The target is a bacterial S-adenosylmethionine decarboxylase, an enzyme of polyamine synthesis. Its binding site comprises a lysine- and arginine-rich helix, a strand bearing aromatic side chains, and the adjoining loops.

Target sequence: MKKTKNYGKELIVDLHNCDPSTFSRKIIGRYFKELCKLIDMKRCELYWWDDYGLPPEKRQTKPHLKGTSAVQFIMTSNIVIHTLDILKNVYINIFSCKNFDAHKAMNFTKKWFRGNIVNYKVIERK

The starting design is a 92-residue minibinder: GSIFNLTDEDRKIIAKVVKEFAKRQGKKISLVTDPEELAKAAKFLDPDVFDDDDDDDQLVVGPPLEGGLLAMSYRDAKTKKTLEFAVKVEEN

Co-folded model of the target and the binder:
């Protein structure tokens, strides 16, 4: 009897009580580099969505809004991050059709941002 | 190279990068040359975005601006050269 193969999987990780000094573009960029080395993923373009380049009056100040979003495209899908400076939270999605060690990726992510895992899920994608 | 001071060699490299980006987006994308549009894009270019030790070519894309304008940065890992430019994404 043949088993149906999944298209891939997605790891979702929510971190609280992280170190906001790790939320700079430079350090998030290094995170993507080292994570992709760890899980053997080839990086494509990196997109930023944050307050960089905006005048001060247009920048976010509220705790639920002040932070950085980024998408690191990879050859086999994408990695999305959202950090919140005031709340000290990090939200990460790793989606790939290429298999990867989700627990290794999650533990690396926790150590990188120096936070506590409050939620995670591995979702099989059909 | 600077967004305001690209050489002919820089433009050849950018043309290749933009062509591949446009193919992935499935849209017509052109290099911006208008000085006012370049000035708008320039404030979204982050000179510290690249890691000097990175072994891979990297393309960084800024947020979408009015009129389909995108600020872009490219780093060639082999030469360590950084190229800053802007593109315009066309409607269907």
């Amino acid at each position: 009897m043949k088993k149906t193969k999944n298209y891939g999987k997605e790891l979702i990780v929510d971190l609280h009580n992280c170190d906001p000094s790790t939320f700079s573009r430079k350090i998030i960029g290094r995170y993507f580099k080292e994570l992709c080395k760890l899980i053997d993923m080839k990086r494509c373009e990196l997109y930023w969505w944050d307050d960089y380049g905006l005048p001060p009056e247009k920048r976010q100040t509220k705790p639920h809004l002040k932070g950085t979003s980024a998408v690191q495209f990879i050859m086999t899908s994408n990695i999305v991050i959202h950090t919140l400076d005031i709340l000290k939270n990090v939200y990460i999605n790793i989606f790939s059709c290429k298999n990867f060690d989700a627990h290794k990726a999650m533990n690396f992510t926790k150590k990188w941002f120096r936070g506590n895992i409050v939620n995670y899920k591995v979702i099989e994608r059909k | 190279g600077s967004i305001f001071n690209l050489t002919d060699e820089d433009r050849k490299i950018i043309a290749k990068v933009v062509k591949e980006f446009a193919k992935r987006q499935g849209k017509k994308i052109s290099l911006v040359t208008d000085p006012e549009e370049l000035a708008k894009a320039a404030k979204f270019l982050d000179p510290d975005v690249f890691d000097d030790d990175d072994d891979d070519d990297q393309l960084v894309v800024g947020p979408p601006l009015e009129g389909g304008l995108l600020a872009m940065s490219y780093r060639d890992a082999k030469t360590k050269k950084t190229l800053e430019f802007a593109v315009k994404v066309e409607e269907n």

All structures and binding changes here come from computational prediction, not measurement. Each trial mutates the binder and is compared with the working design, the best so far.

## Trial 1: position 54

Is Asp54 to Gln predicted to improve on the working design? No, it is a large step backward. This loop aspartate rests against target Lys33 and forms a salt bridge with target Arg43. With glutamine, the binder has no reliable placement, suggesting that the negative charge matters.

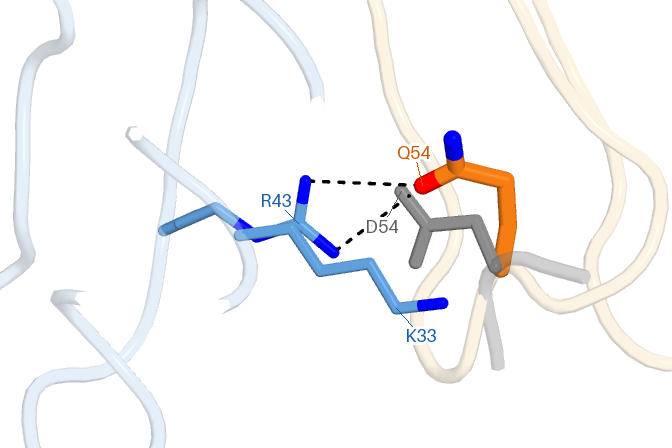
Asp54 to Gln with target Lys33 and Arg43, showing the old side chain in gray, the new in orange and target residues in blue. These views use one predicted model apiece and draw its polar contacts as dashes; a bond that most other predictions lack is treated as absent in the text.

## Trial 2: position 48

Could you say whether Asp48 to Tyr is favorable for binding? No, it is predicted to be unfavorable. Asp48, also in the loop, only grazes target Lys26, yet the variant's position becomes uncertain. An acid may suit this positive neighborhood better than a bulky ring.

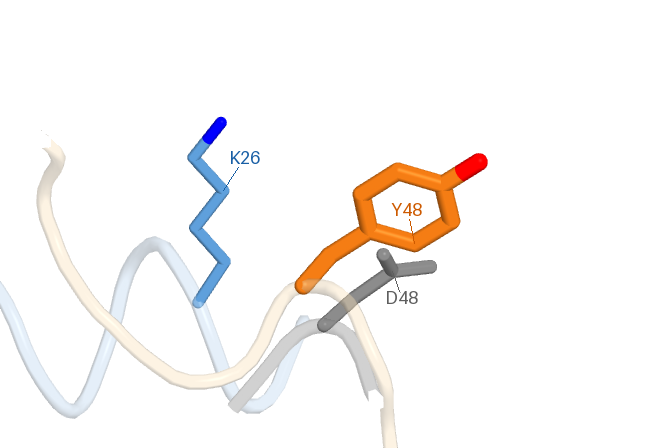
Asp48 to Tyr, with target Lys26.

## Trial 3: position 59

Does Leu59 to Arg strengthen or weaken binding? It is predicted to strengthen it, and joins the working design. Both residues, on the binder's second strand, pack against target Glu45 and hydrogen-bond backbone to backbone with target Leu46. Positive charge near Glu45 may help, although no salt bridge appears there. Elsewhere, target Arg25 loses its bridge to binder Asp46 but gains a backbone hydrogen bond from binder Phe44 and packing from binder Val49.

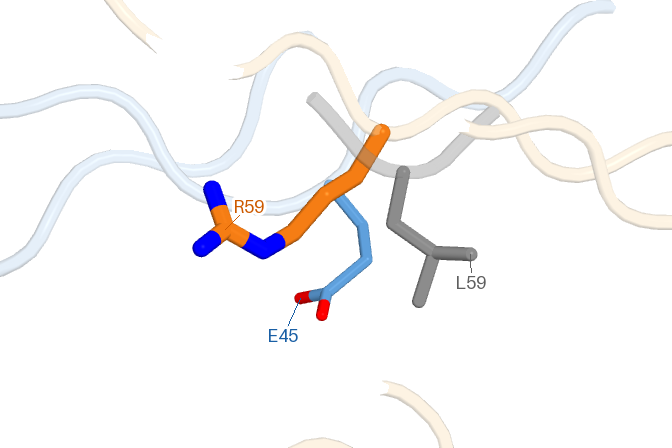
Leu59 to Arg, with target Glu45.

## Trial 4: positions 46, 50 and 62

Asp46 to Trp, Phe50 to Asp and Gly62 to Leu: keep or toss? Toss, as predicted binding worsens sharply. Among these loop residues, Asp46 lies against target Tyr52, while Phe50 and Gly62 skim target Lys26 and Trp48, respectively. The variant has no dependable fit, and no single mutation can be blamed.

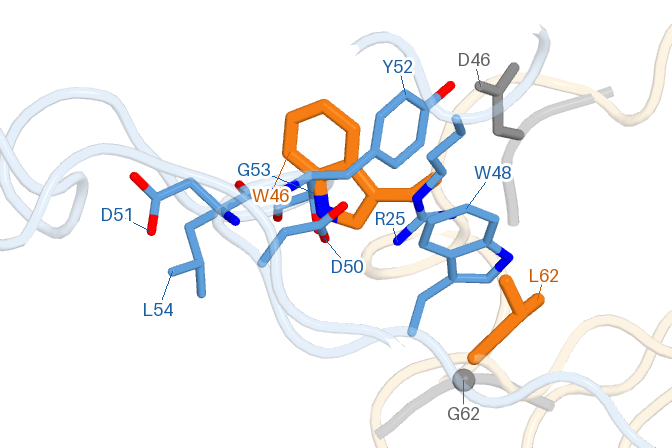
Asp46 to Trp and Gly62 to Leu, overlaid on the earlier pose, with target residues including Arg25, Trp48 and Tyr52.

## Trial 5: positions 46, 53 and 61

Would you expect Asp46 to Glu, Asp53 to Ser and Val61 to Leu to improve the design? They are predicted to be a large setback. Val61, on the second strand, packs against target Glu45 and Tyr47 and pairs its backbone with target Leu46 and Trp48. The variant cannot be placed confidently. Leucine may disturb that pairing, though losing the acid near target Lys33 could also contribute.

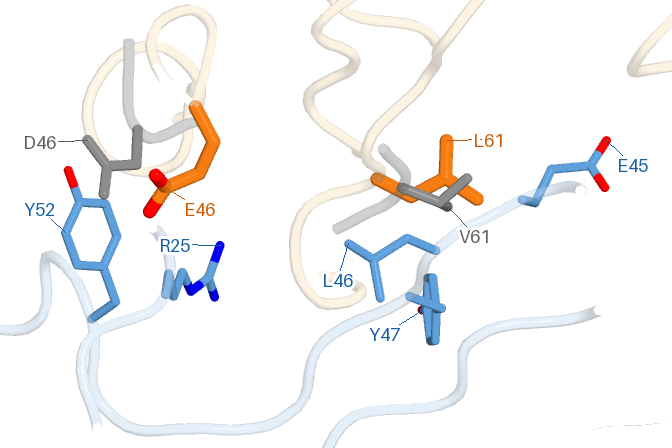
Val61 to Leu and Asp46 to Glu, with target Arg25, Glu45, Leu46, Tyr47 and Tyr52.

## Trial 6: positions 51, 54 and 60

Are Asp51 to Glu, Asp54 to Glu and Val60 to Ala favorable together? No, predicted binding falls. Loop residue 51 trades salt bridges with target Arg30 and Lys33 for a bridge to target Lys26. Both Glu54 and binder Asp56 lose their bridges to target Arg43, while Ala60 on the strand settles against target Leu46. Charge is preserved, so side-chain length may matter too.

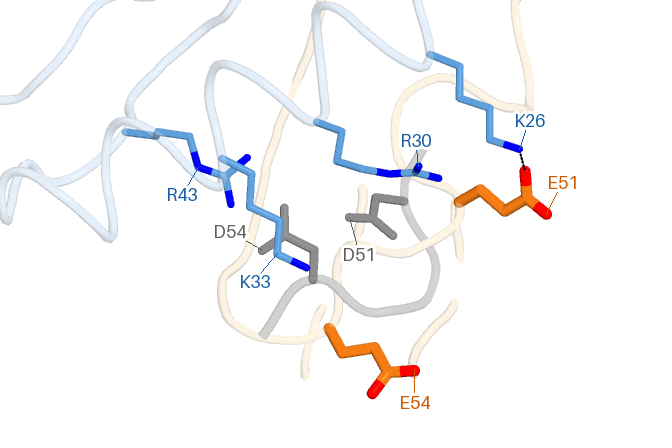
Asp51 to Glu and Asp54 to Glu, with target Lys26, Arg30, Lys33 and Arg43.

## Trial 7: positions 21, 43 and 46

Do Phe21 to Tyr, Lys43 to Val and Asp46 to Glu strengthen or weaken binding? Neither, as predicted binding stays about the same and the working design stands. Tyr21, in the first helix, adds a hydrogen bond to target Tyr47, and Glu46 bridges to target Arg25. Position 43, in the second helix, remains peripheral. Binder Phe44 and Val49 lose their hold on Arg25, perhaps offsetting the gains.

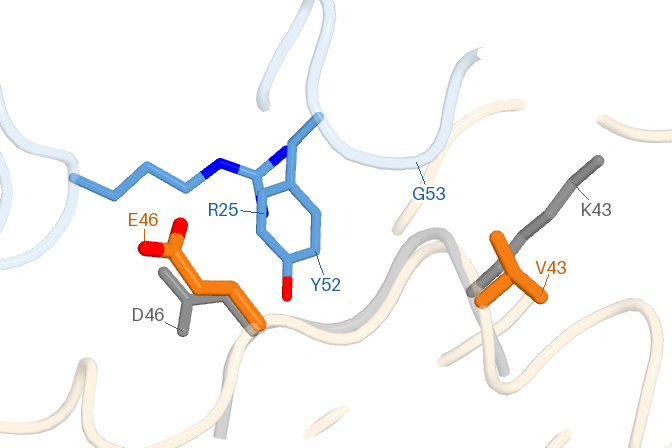
Asp46 to Glu and Lys43 to Val, with target Arg25, Tyr52 and Gly53.

## Trial 8: positions 45, 51 and 54

Should we keep Leu45 to Met, Asp51 to Glu and Asp54 to Asn? No, predicted binding is far worse. Leu45, in the loop, hardly reaches target Tyr52, whereas the aspartates bridge to target Arg30, Lys33 and Arg43. No trustworthy pose remains, plausibly because one acid is lengthened and the other neutralized.

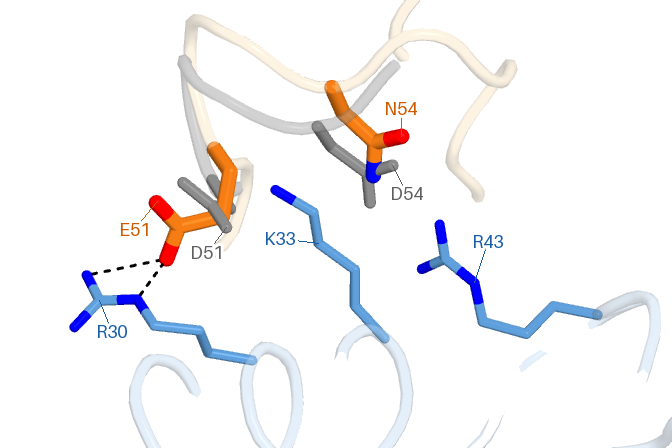
Asp51 to Glu and Asp54 to Asn, with target Arg30, Lys33 and Arg43.

## Trial 9: position 58

Is Gln58 to Met predicted to be an improvement? No, it is a major step backward, leaving the binder's placement uncertain. This strand glutamine has no stable contact with the target in the working design, so the contacts do not explain the loss.

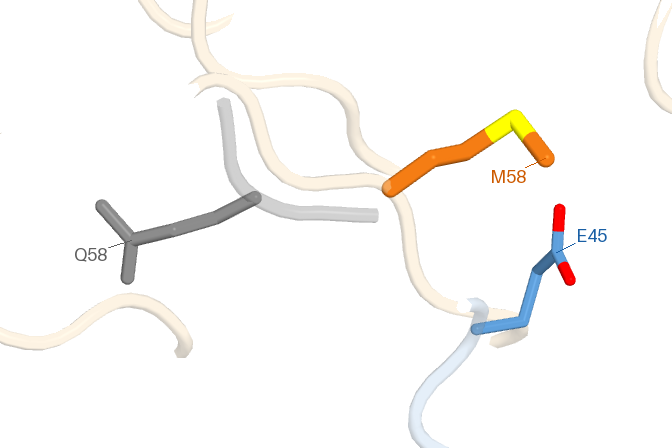
Gln58 to Met, overlaid on the earlier pose, with target Glu45.

## Trial 10: positions 21, 59 and 61

Can you tell whether Phe21 to Leu, Arg59 to Ala and Val61 to Pro favor binding? They are predicted to be strongly unfavorable. All three original residues lie against target Glu45, and the variant finds no convincing position. Proline is one suspect, since it lacks the backbone NH used in strand pairing.

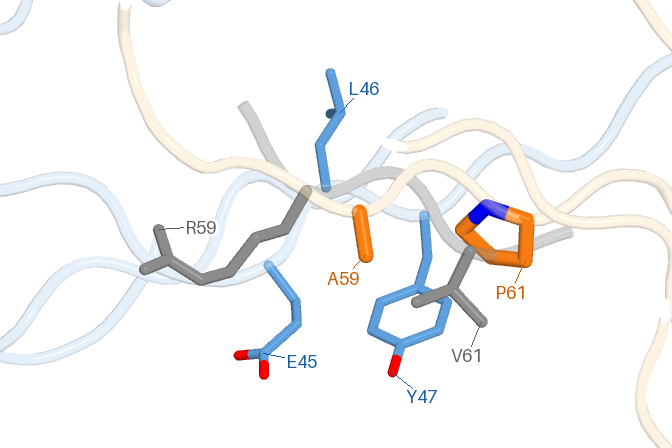
Val61 to Pro and Arg59 to Ala, with target Glu45, Leu46 and Tyr47.

## Trial 11: positions 45, 51 and 54

Will Leu45 to Asn, Asp51 to Tyr and Asp54 to Ser strengthen or weaken binding? They are predicted to weaken it greatly, with no reliable pose. Neither tyrosine nor serine can replace the salt bridges to target Arg30, Lys33 and Arg43, a likely cause, though Asn45 is not tested separately.

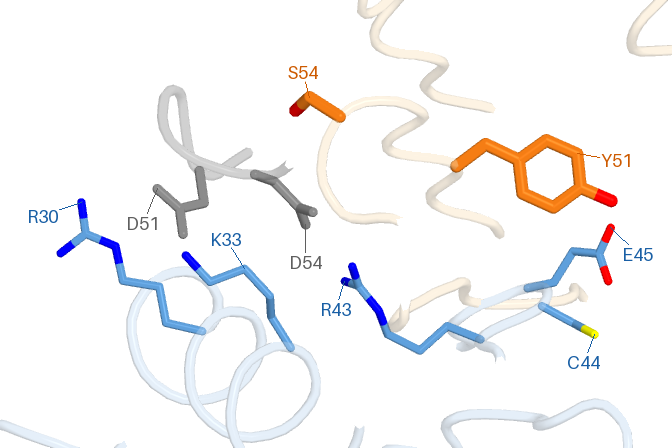
Asp51 to Tyr and Asp54 to Ser, overlaid on the earlier pose, with target residues including Arg30, Lys33 and Arg43.

## Trial 12: position 59

Arg59 to Gln: keep or toss? Toss, because predicted binding worsens. Glutamine preserves the packing on target Glu45 and the backbone pairing with target Leu46, but binder Phe44 and Val49 let go of target Arg25. Removing the charge may subtly shift the binder.

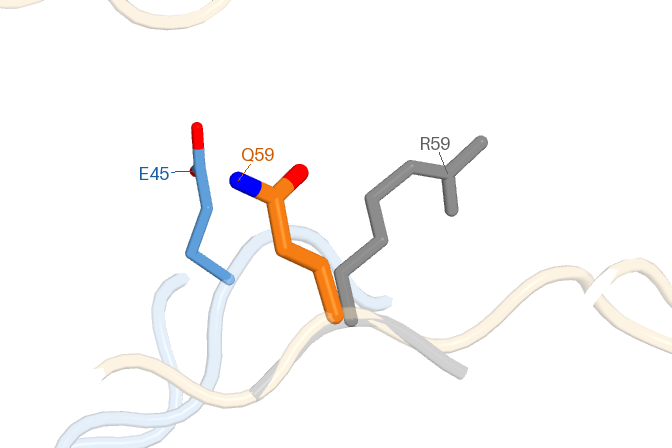
Arg59 to Gln, with target Glu45.

## Trial 13: position 62

Does Gly62 to Arg improve on the working design? No, the prediction is much worse. Where glycine brushes target Trp48, arginine forms a salt bridge with target Asp50, and binder Pro63 gains packing on target Trp48 and Trp49. Binder Phe44 loses its hydrogen bond to target Arg25, but the contacts do not account for so large a drop.

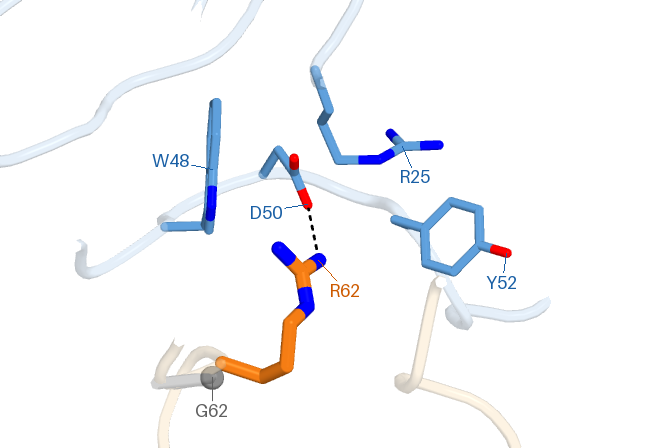
Gly62 to Arg, with target Arg25, Trp48, Asp50 and Tyr52.

## Trial 14: position 59

Is Arg59 to Asn a favorable change? No, it is modelled as unfavorable. Asparagine adds a hydrogen bond to target Glu45, but binder Val61 loses its backbone bond to target Trp48, and binder Phe44 its bond to target Arg25. The new bond apparently cannot make up for these losses.

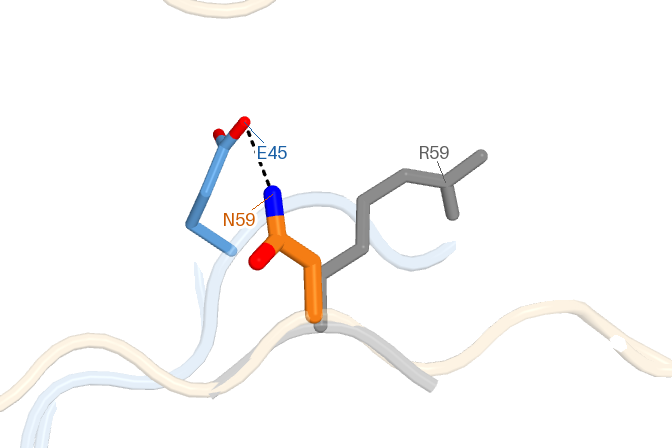
Arg59 to Asn, with target Glu45.

## Trial 15: position 61

Is Val61 to Tyr expected to strengthen or weaken binding? It is expected to weaken it severely. Valine sits against target Glu45 and Tyr47 where the strands pair, and with tyrosine the binder has no settled position. The ring is probably too large.

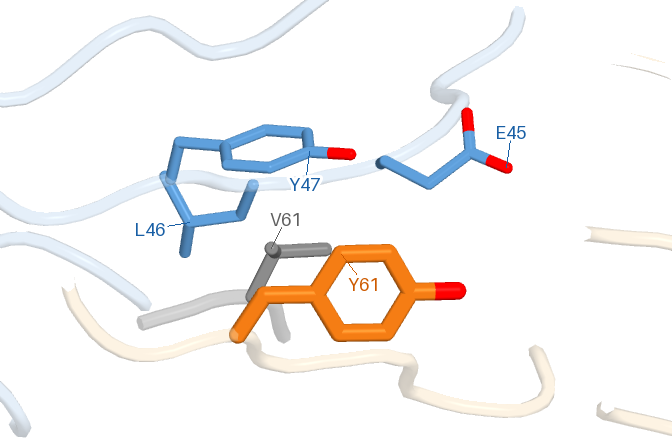
Val61 to Tyr, with target Glu45, Leu46 and Tyr47.

## Trial 16: position 49

Is Val49 to Leu one to keep or toss? Either would do, since predicted binding is about the same, and the working design retains valine. Both side chains pack from the loop against target Arg25 and Trp48, which seem to accept either hydrophobic shape.

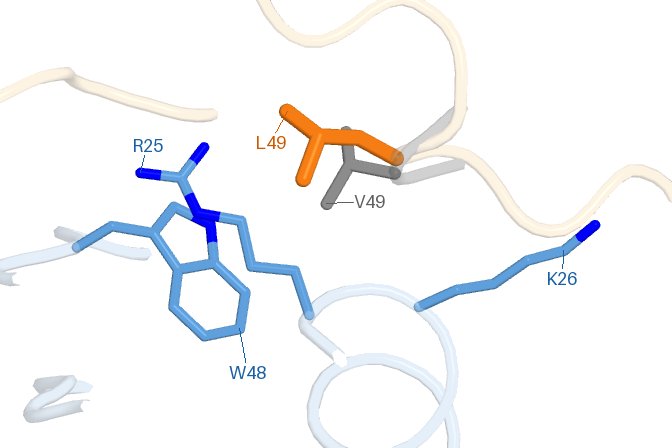
Val49 to Leu, with target Arg25, Lys26 and Trp48.

## Trial 17: position 62

Would Gly62 to Ala be an improvement? Yes, it is predicted to be, and it enters the working design. Alanine, like glycine, only skims target Trp48, but binder Pro63 now packs against target Trp48 and Trp49. Arginine produced that packing too and fared poorly, so alanine may help by steadying the loop without adding much bulk.

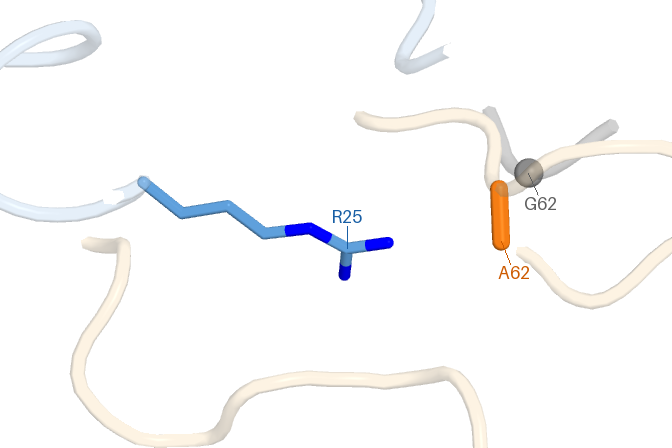
Gly62 to Ala, with target Arg25.

## Trial 18: positions 49, 58 and 59

Could you say whether Val49 to Leu, Gln58 to Met and Arg59 to Leu are favorable together? Yes, predicted binding improves, and all three are carried forward. Met58 packs against target Arg43, Glu45 and Leu46, where glutamine only grazed Arg43. Leu59 preserves the strand pairing, and Leu49 holds target Arg25 but leaves Trp48. Binder Asp53 and Asp56 gain salt bridges to target Lys33 and Lys42, respectively.

Earlier, Met58 alone was predicted to be harmful, Leu49 neutral, and Leu59 inferior to arginine. The gain therefore seems to depend on the combination, possibly including Ala62.

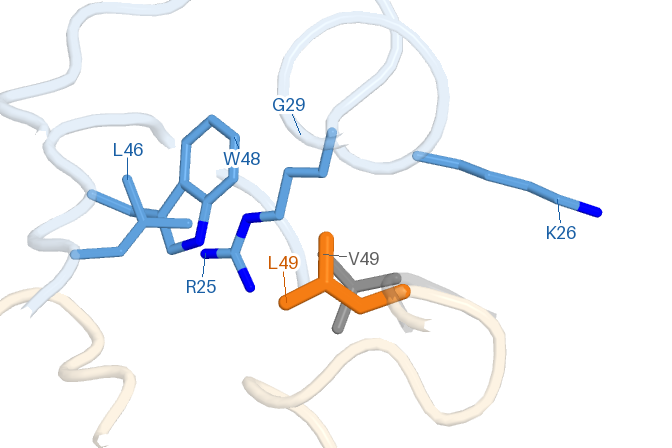
Val49 to Leu, with target Arg25, Lys26, Gly29, Leu46 and Trp48.

## Trial 19: positions 21, 43 and 61

Do Phe21 to Ile, Lys43 to His and Val61 to Ala strengthen or weaken binding? They are predicted to weaken it. Ile21 loses the packing that phenylalanine makes on target Tyr47. Ala61 retains its backbone bonds and Tyr47 contact, and His43 remains peripheral. The missing ring is a plausible but unconfirmed cause.

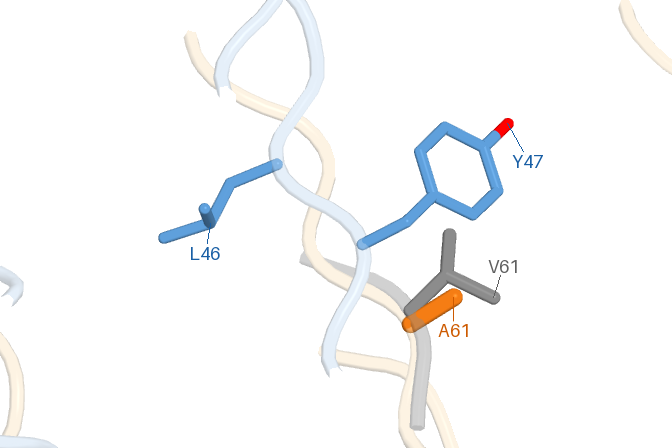
Val61 to Ala, with target Leu46 and Tyr47.

## What the target wants

The best design comes from trial 18 and differs from the start by Val49 to Leu, Gln58 to Met and Gly62 to Ala. Its interface is confidently modelled, and its predicted binding is far better than the starting design's.

Final sequence: GSIFNLTDEDRKIIAKVVKEFAKRQGKKISLVTDPEELAKAAKFLDPDLFDDDDDDDMLVVAPPLEGGLLAMSYRDAKTKKTLEFAVKVEEN

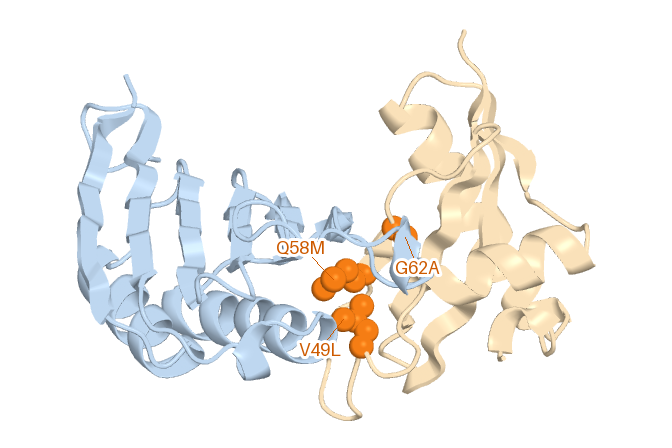
The final complex, with the target pale blue, the binder pale orange and side chains that differ from the start as orange spheres.

The predictions favor an acidic binder loop facing target Arg30, Lys33, Lys42 and Arg43, with aspartates at 51, 53, 54 and 56. Asp54 has the most direct support, and Asp48 is also worth preserving.

They also favor a binder strand paired through positions 59 and 61 with target Leu46 and Trp48. Valine suits 61, while Met58 and Leu59 work in the final combination. Around this strand, the favored design places an aromatic ring at 21 against target Tyr47, a modest hydrophobic residue at 49 against target Arg25, and alanine at 62, followed by prolines on the target's tryptophans.

The changes to avoid, by these predictions, are neutralizing or lengthening the acids at 51 and 54, placing short polar residues at 59, and adding bulk at 61 or 62. An extra salt bridge or hydrogen bond does not by itself ensure better predicted binding.